Engineer: The target is an NlpC/P60 domain-containing protein from Gammaproteobacteria, possibly just one domain of it: MRLNIWPMMVLALLLVGCSGTPKMAPEVPAVAAPIDPVQSDVLFRAFSLIGTPYRYGGSSPDTGFDCSGLIHYVYREAAGMSLPRTTSGLNALQSQAPANALRPGDLVLFAMGGRRVDHAGIYVGEGRFLHAPSTGGRVRVDELQASHWQRTFKGARRVLD

The starting design is a 63-residue minibinder: QKDYEERYKRKREIFKKIMEKFYKKVKKNGGSNPEDVREFYREFMKDILAFFEDEDKDDKKNQ

Backbone model:
Amino acid sequence: MRLNIWPMMVLALLLVGCSGTPKMAPEVPAVAAPIDPVQSDVLFRAFSLIGTPYRYGGSSPDTGFDCSGLIHYVYREAAGMSLPRTTSGLNALQSQAPANALRPGDLVLFAMGGRRVDHAGIYVGEGRFLHAPSTGGRVRVDELQASHWQRTFKGARRVLD
Amino acid sequence: QKDYEERYKRKREIFKKIMEKFYKKVKKNGGSNPEDVREFYREFMKDILAFFEDEDKDDKKNQ
């Protein structure tokens, strides 16, 4: 009597092939909502800063920005808002935004070091965000669906009404 | 100082024109289906990024 290994192979493939889908993957919205005037002012201010050098602790276009300094500057100048100056403060904001329905002007949050949110940017639509990345970099636009950003994404905050 | 402010105003005018182009496309299609609106926003983003990411080149040519 021969042992049939086919049932064992099928069972093993089913167990391996039933792994869950990734959590926390941001999605491009199915319909881009029209941009209101405040969102427009935030977007303009953010885009106008592309190319500004990164500077640890920086809060101005003249000296450069770190990630939360850029966000603080943009929202104060474009919307008269006083957002927290630190990534931990931004993470503590209560107004969650769903990752599958991001809007331009939402904040996107990342844990680059593994567990704690330590990086942030401004969602600008079409699966893209604007940020001051790190020492040696400049304010730029990156894609949320790039594997590095997808892997480190921790959530979003909606700060504009 | 004045040159920065004048460049800022010009950039704002161009941004408004690109934004207006997007709104006109959405309106013209009578509340377009979701796929059309997404395509119009993709074009908007392409125009915005092309303008703002290439500003250093344009500044050098215009100086």

Where does it sit?

Analyst: Two binder helices lie against the target helix bearing D41, L43, F44, R45 and F47. They also reach the target's loops around I35, I50 and E126, and strand residues V124, R128 and V141. Every structure and outcome here is a prediction, with no measurement behind it. Each trial mutates the parent sequence, meaning the best design so far.

Engineer: Tighter or looser binding after R12G in the binder?

Analyst: Far looser, by prediction. In the parent, R12 on the first helix forms a salt bridge with the target's D41 and rests against its F44. The variant has no reliable pose. Glycine can make neither contact and tends to destabilize helices, so both effects may contribute.

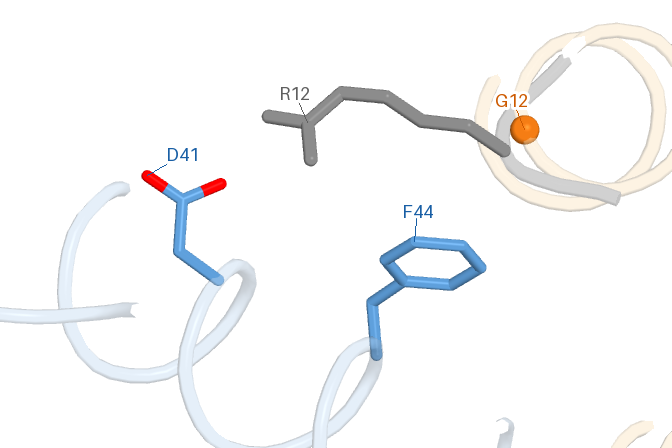
R12G laid onto the parent's pose near target D41 and F44, with the old side chain gray, the new one orange and target residues blue. Throughout, dashed lines are the polar contacts of just the one model drawn; a bond that most other predictions lack is treated as absent in the text.

Engineer: Will Y8N let the binder engage the target more strongly?

Analyst: No, much less strongly, the prediction says. Y8, on the first helix, lies against the target's F44 and R45 and hydrogen-bonds to R45. The variant cannot be placed with confidence. Asparagine can hydrogen-bond too, but probably lacks the reach and broad face of the ring.

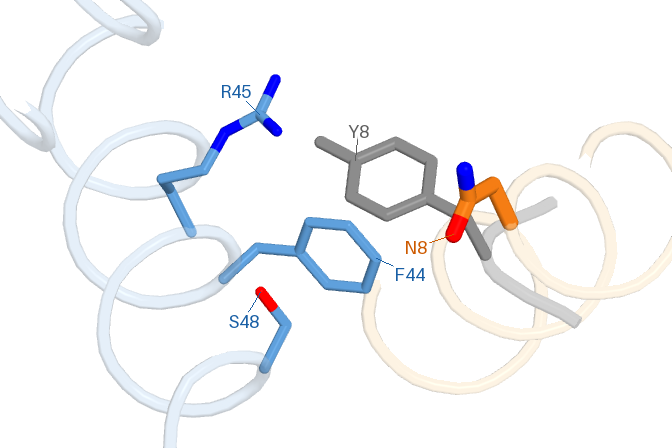
Y8N beside target F44, R45 and S48.

Engineer: Would P34Q with R38S disrupt binding?

Analyst: Yes, predicted binding is weaker. Both positions are on the binder's second helix. Its P34 grazes the target's A30 and V31, while R38 brushes the target's V28, P29 and E126. Such light contacts explain little, the new pose is uncertain, and this trial cannot separate the two mutations.

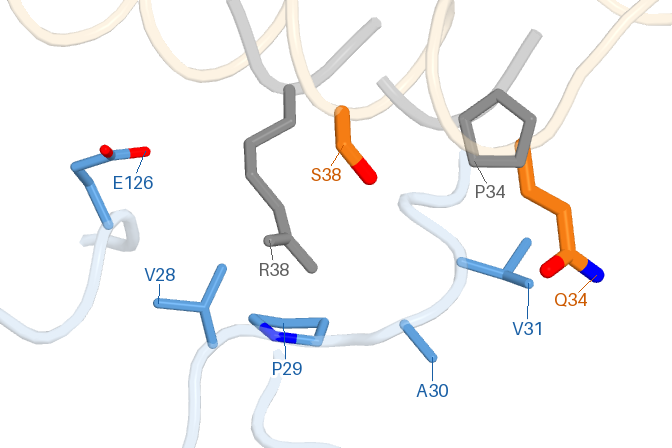
P34Q and R38S near target V28, P29, A30, V31 and E126.

Engineer: Does R12K with Y41F hurt binding?

Analyst: Yes, it is predicted to hurt. The binder's Y41, on the second helix, contacts the target's I35, G125 and E126 and hydrogen-bonds to the backbone of V124. Phenylalanine lacks the hydroxyl for that bond. Lysine keeps the charge at binder position 12 but may pair less well with target D41. No dependable pose emerges, and either change could be responsible.

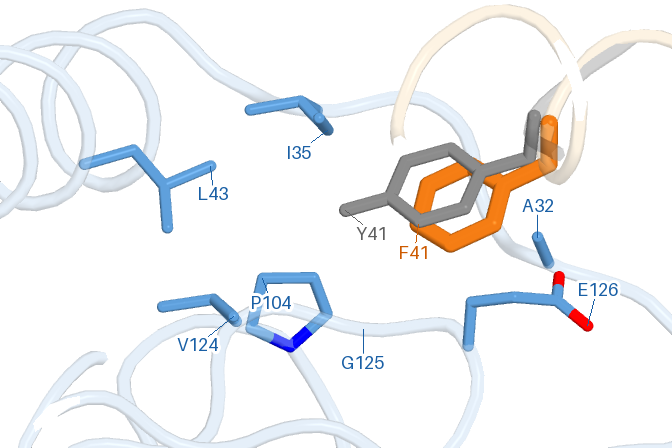
Y41F laid onto the parent's pose, near target I35, V124, G125 and E126.

Engineer: Does R12K with K46D strengthen binding?

Analyst: No, predicted binding stays about the same. The binder's K12 still touches target F44, but the salt bridge to D41 is gone. On the second helix, K46 has no lasting target contact, whereas D46 forms a salt bridge with the target's R128. One bridge may offset the other, or both may matter little. The parent remains the starting design.

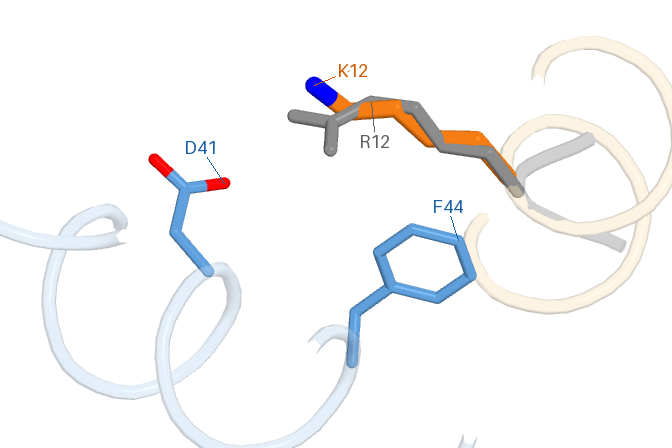
R12K beside target D41 and F44.

Engineer: Tighter or looser after L49I?

Analyst: Looser, in the prediction. L49, on the binder's second helix, nestles against the target's F47, R128 and V141. Isoleucine is just as hydrophobic but branches closer to the backbone, which may spoil the fit. Without a trustworthy pose, that remains an inference.

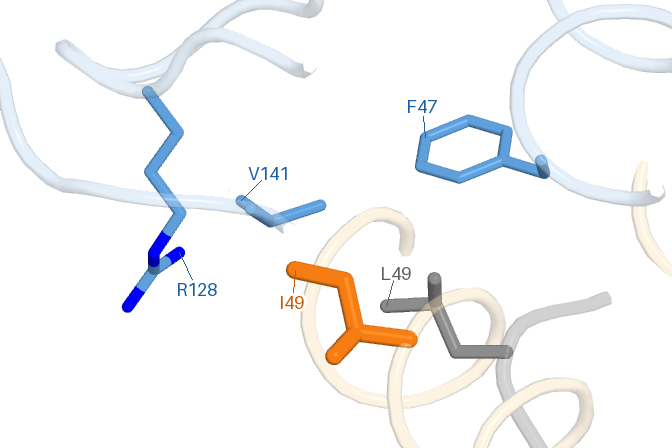
L49I among target F47, R128 and V141.

Engineer: Will Y8F with L49F let the binder engage more strongly?

Analyst: No, it is expected to engage less strongly, and its placement is uncertain. Binder position 8 keeps a ring but loses the hydroxyl that can bond to target R45. Position 49 gains a rigid ring that may crowd the target's F47 and V141. I can't assign the loss to either alone.

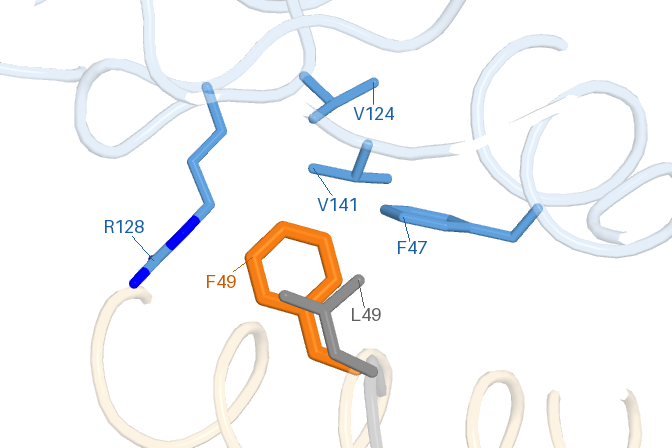
L49F near target F47, V124, R128 and V141.

Engineer: Would R38S alone disrupt binding?

Analyst: Yes, modelled binding weakens, with no convincing pose. So the earlier double mutant's decline need not involve P34Q. The binder's arginine only skims the target's V28, P29 and E126, so contacts hardly explain this. Its positive charge near E126 might help, or serine might support the helix less well.

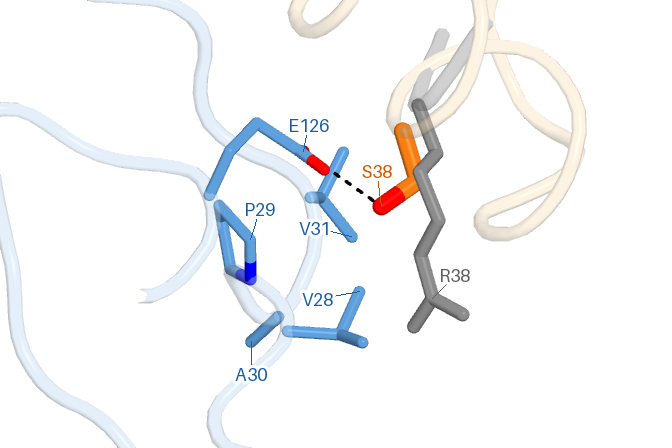
R38S near target V28, P29, A30, V31 and E126.

Engineer: Does Y8M hurt binding?

Analyst: Yes, it hurts predicted binding badly, and the pose is unresolved. Methionine is hydrophobic, but offers neither a flat ring for the target's F44 and R45 nor a hydroxyl. With polar asparagine also failing here, binder position 8 seems to need tyrosine's shape, perhaps along with its hydrogen bond.

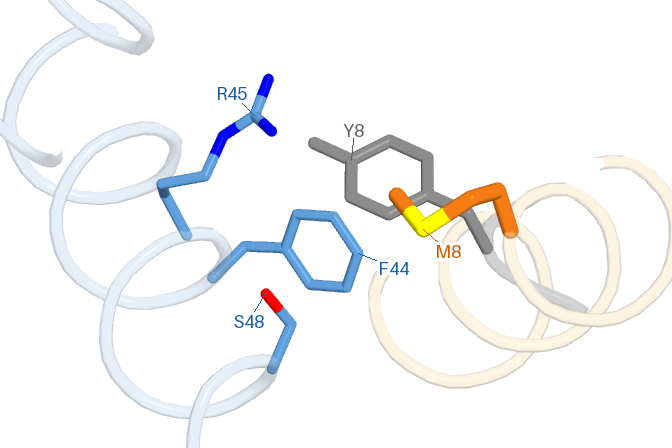
Y8M laid onto the parent's pose beside target F44, R45 and S48.

Engineer: Does R12I with M19H strengthen binding?

Analyst: No, computed binding gets far weaker. Isoleucine at binder position 12 cannot form a salt bridge with target D41. Further along the first helix, M19 lies against the target's I35 and S40, where a stiffer, more polar histidine may fit poorly. There is no reliable pose, and neither mutation is tested alone.

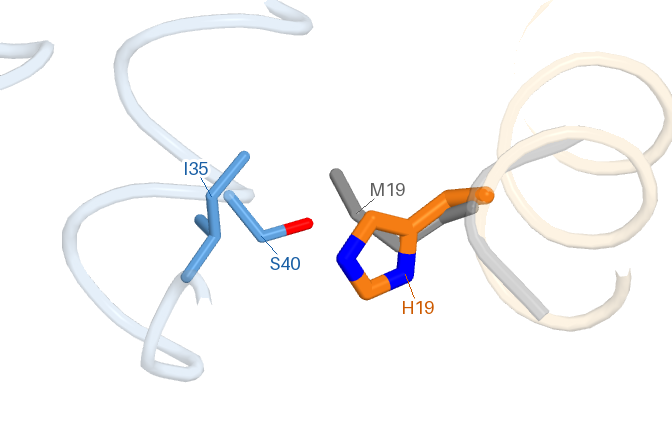
M19H laid onto the parent's pose near target I35 and S40.

Engineer: Tighter or looser after I48Y?

Analyst: Much looser, as modelled. I48, on the binder's second helix, presses against the target's F47. The variant has no settled pose, but tyrosine plausibly brings too much bulk, plus a polar hydroxyl, into a close hydrophobic contact.

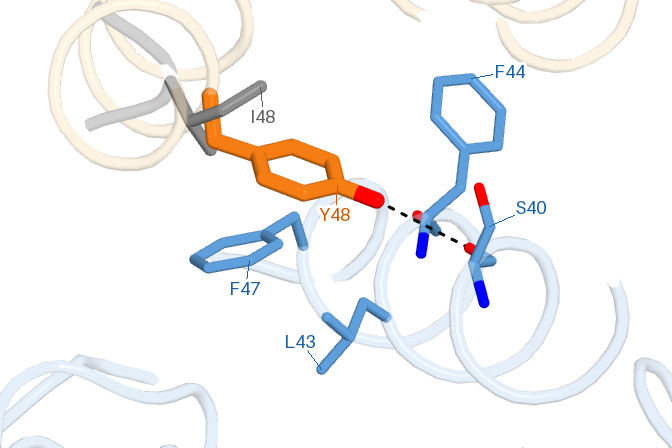
I48Y near target S40, L43, F44 and F47.

Engineer: Will M45L let the binder engage more strongly?

Analyst: Yes, much more strongly, according to the prediction. On the binder's second helix, M45 contacts the target's F47 and V124. L45 keeps F47 and touches E126 instead of V124. That small swap hardly explains so large a gain. Leucine is less flexible and favors helices, so it may present a better-formed surface to F47. This variant becomes the parent sequence.

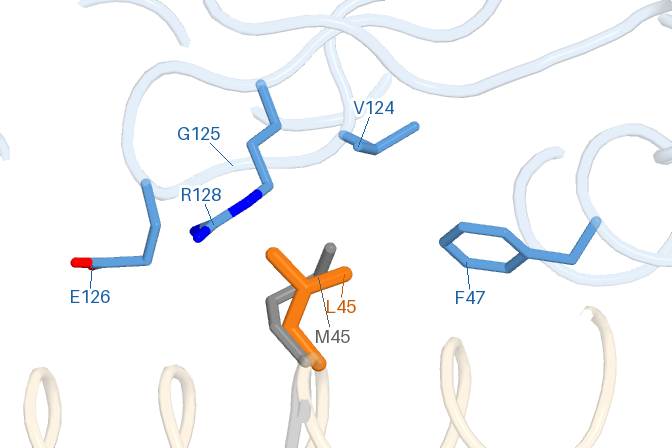
M45L among target F47, V124, G125, E126 and R128.

Engineer: Would D56A with K60R disrupt binding?

Analyst: No, predicted binding improves. Late in the binder's second helix, D56 only grazes the target's I50 and G51, while A56 sits against I50. A small nonpolar group probably suits that neighbor better than a carboxylate. The binder's R60, like K60 before it, touches the target's R138 despite their like charges. The gain belongs to the pair, and both join M45L in the parent sequence.

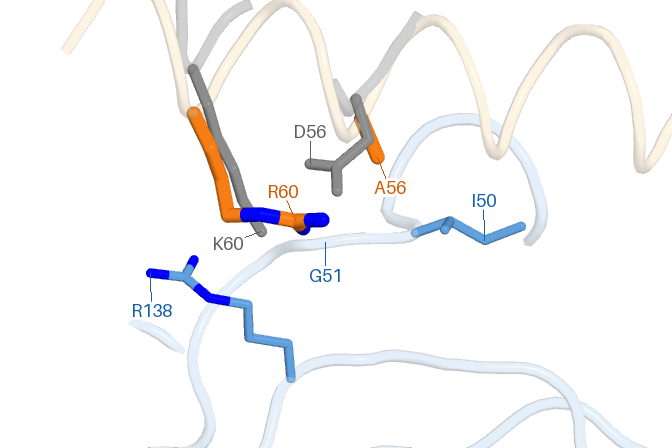
D56A and K60R near target I50, G51 and R138.

Engineer: Does Y41F with R42K hurt binding?

Analyst: Yes, the prediction is weaker binding. The binder's F41 keeps its contacts with target I35, G125 and E126 and adds P104, but loses the hydrogen bond to the V124 backbone. Next to it, K42 still touches E126 but lacks the salt bridge R42 makes. The binder's F15 also loses contact with target L43. The missing polar bonds are plausible causes. Both variants containing Y41F fare worse, though neither isolates it.

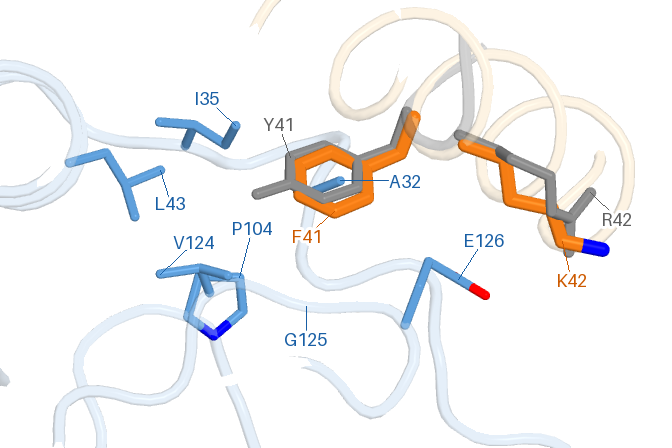
Y41F and R42K near target I35, P104, V124, G125 and E126.

Engineer: Does R38S with K46D strengthen binding?

Analyst: No, it is predicted to stay about level. In this parent, the binder's R38 rests on target V28, whereas S38 hydrogen-bonds to target E126. D46 again adds a salt bridge to target R128. The binder's L45 picks up target V124, and its R42 comes near the like-charged R128. Since R38S alone weakens the starting design, D46 may be compensating, but the parent has changed too. Neither mutation is kept.

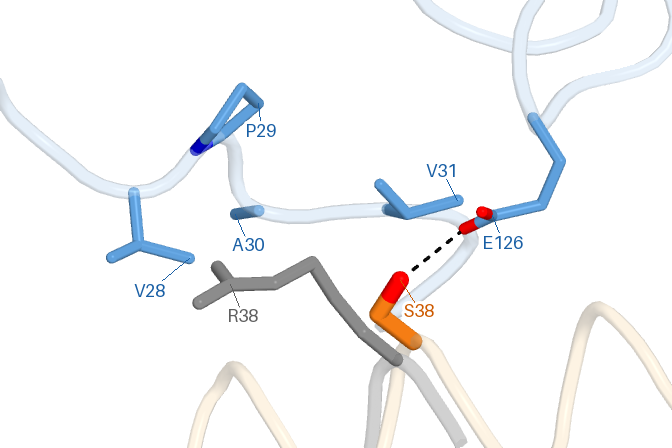
R38S beside target V28, P29, A30, V31 and E126.

Engineer: Tighter or looser after K27A with N29A?

Analyst: Neither, really, by prediction. These positions, late in the binder's first helix, make no persistent target contact before or after, which probably explains the tolerance. The binder's Y41 loses its contact with target E126 at no evident cost. The parent sequence stays.

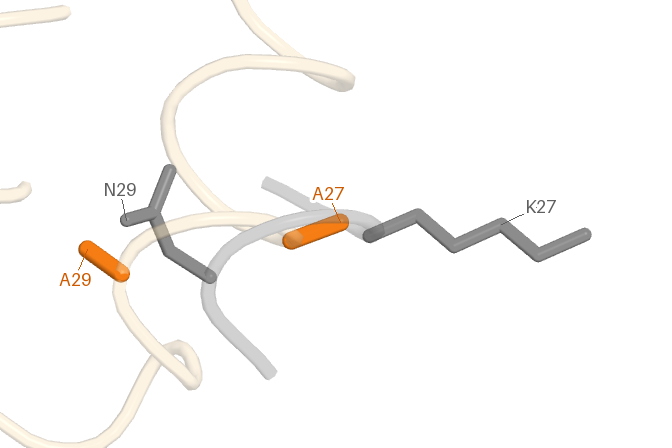
K27A and N29A, with no target residue close enough to be drawn.

Engineer: Which design comes out best overall?

Analyst: The one carrying M45L, D56A and K60R. It has a confidently modelled interface and is predicted to bind far better than the start. Its sequence is: QKDYEERYKRKREIFKKIMEKFYKKVKKNGGSNPEDVREFYREFLKDILAFFEDEAKDDRKNQ

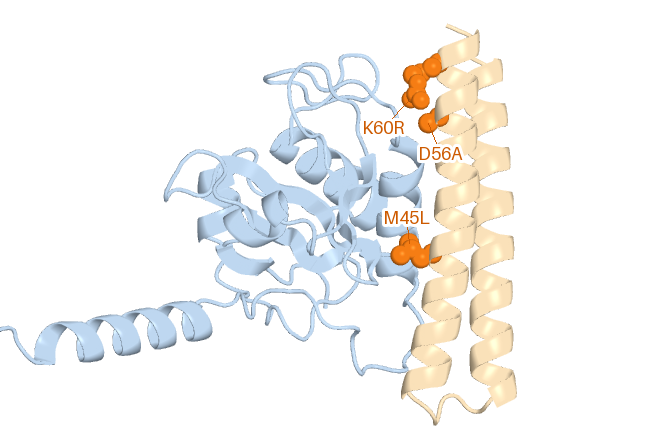
The whole final complex, with the target pale blue, the binder pale orange and side chains that differ from the start as orange spheres.

Engineer: So what does this target want from a binder?

Analyst: The predictions favor closely fitted hydrophobic side chains around the target's F44 and F47. Binder L45, I48 and L49 meet F47, and leucine at 45 gives the clearest gain. Binder F15 and F52 touch both rings, though neither is varied here.

Around that core, they favor binder Y8 against target F44 and R45, and a long, positive side chain at binder position 12, with arginine reaching target D41. They also support keeping binder M19 against target I35, Y41 bonded to the target's V124 backbone and R42 paired with target E126, though that evidence comes from double mutants. At the edges, they favor keeping binder R38 and adding A56 and R60 together.

In the binder, the predictions argue against glycine at 12, asparagine or methionine at 8, tyrosine at 48 and isoleucine at 49. An added salt bridge to target R128 brings no net predicted gain in either pairing, and even a conservative swap in the core can matter greatly.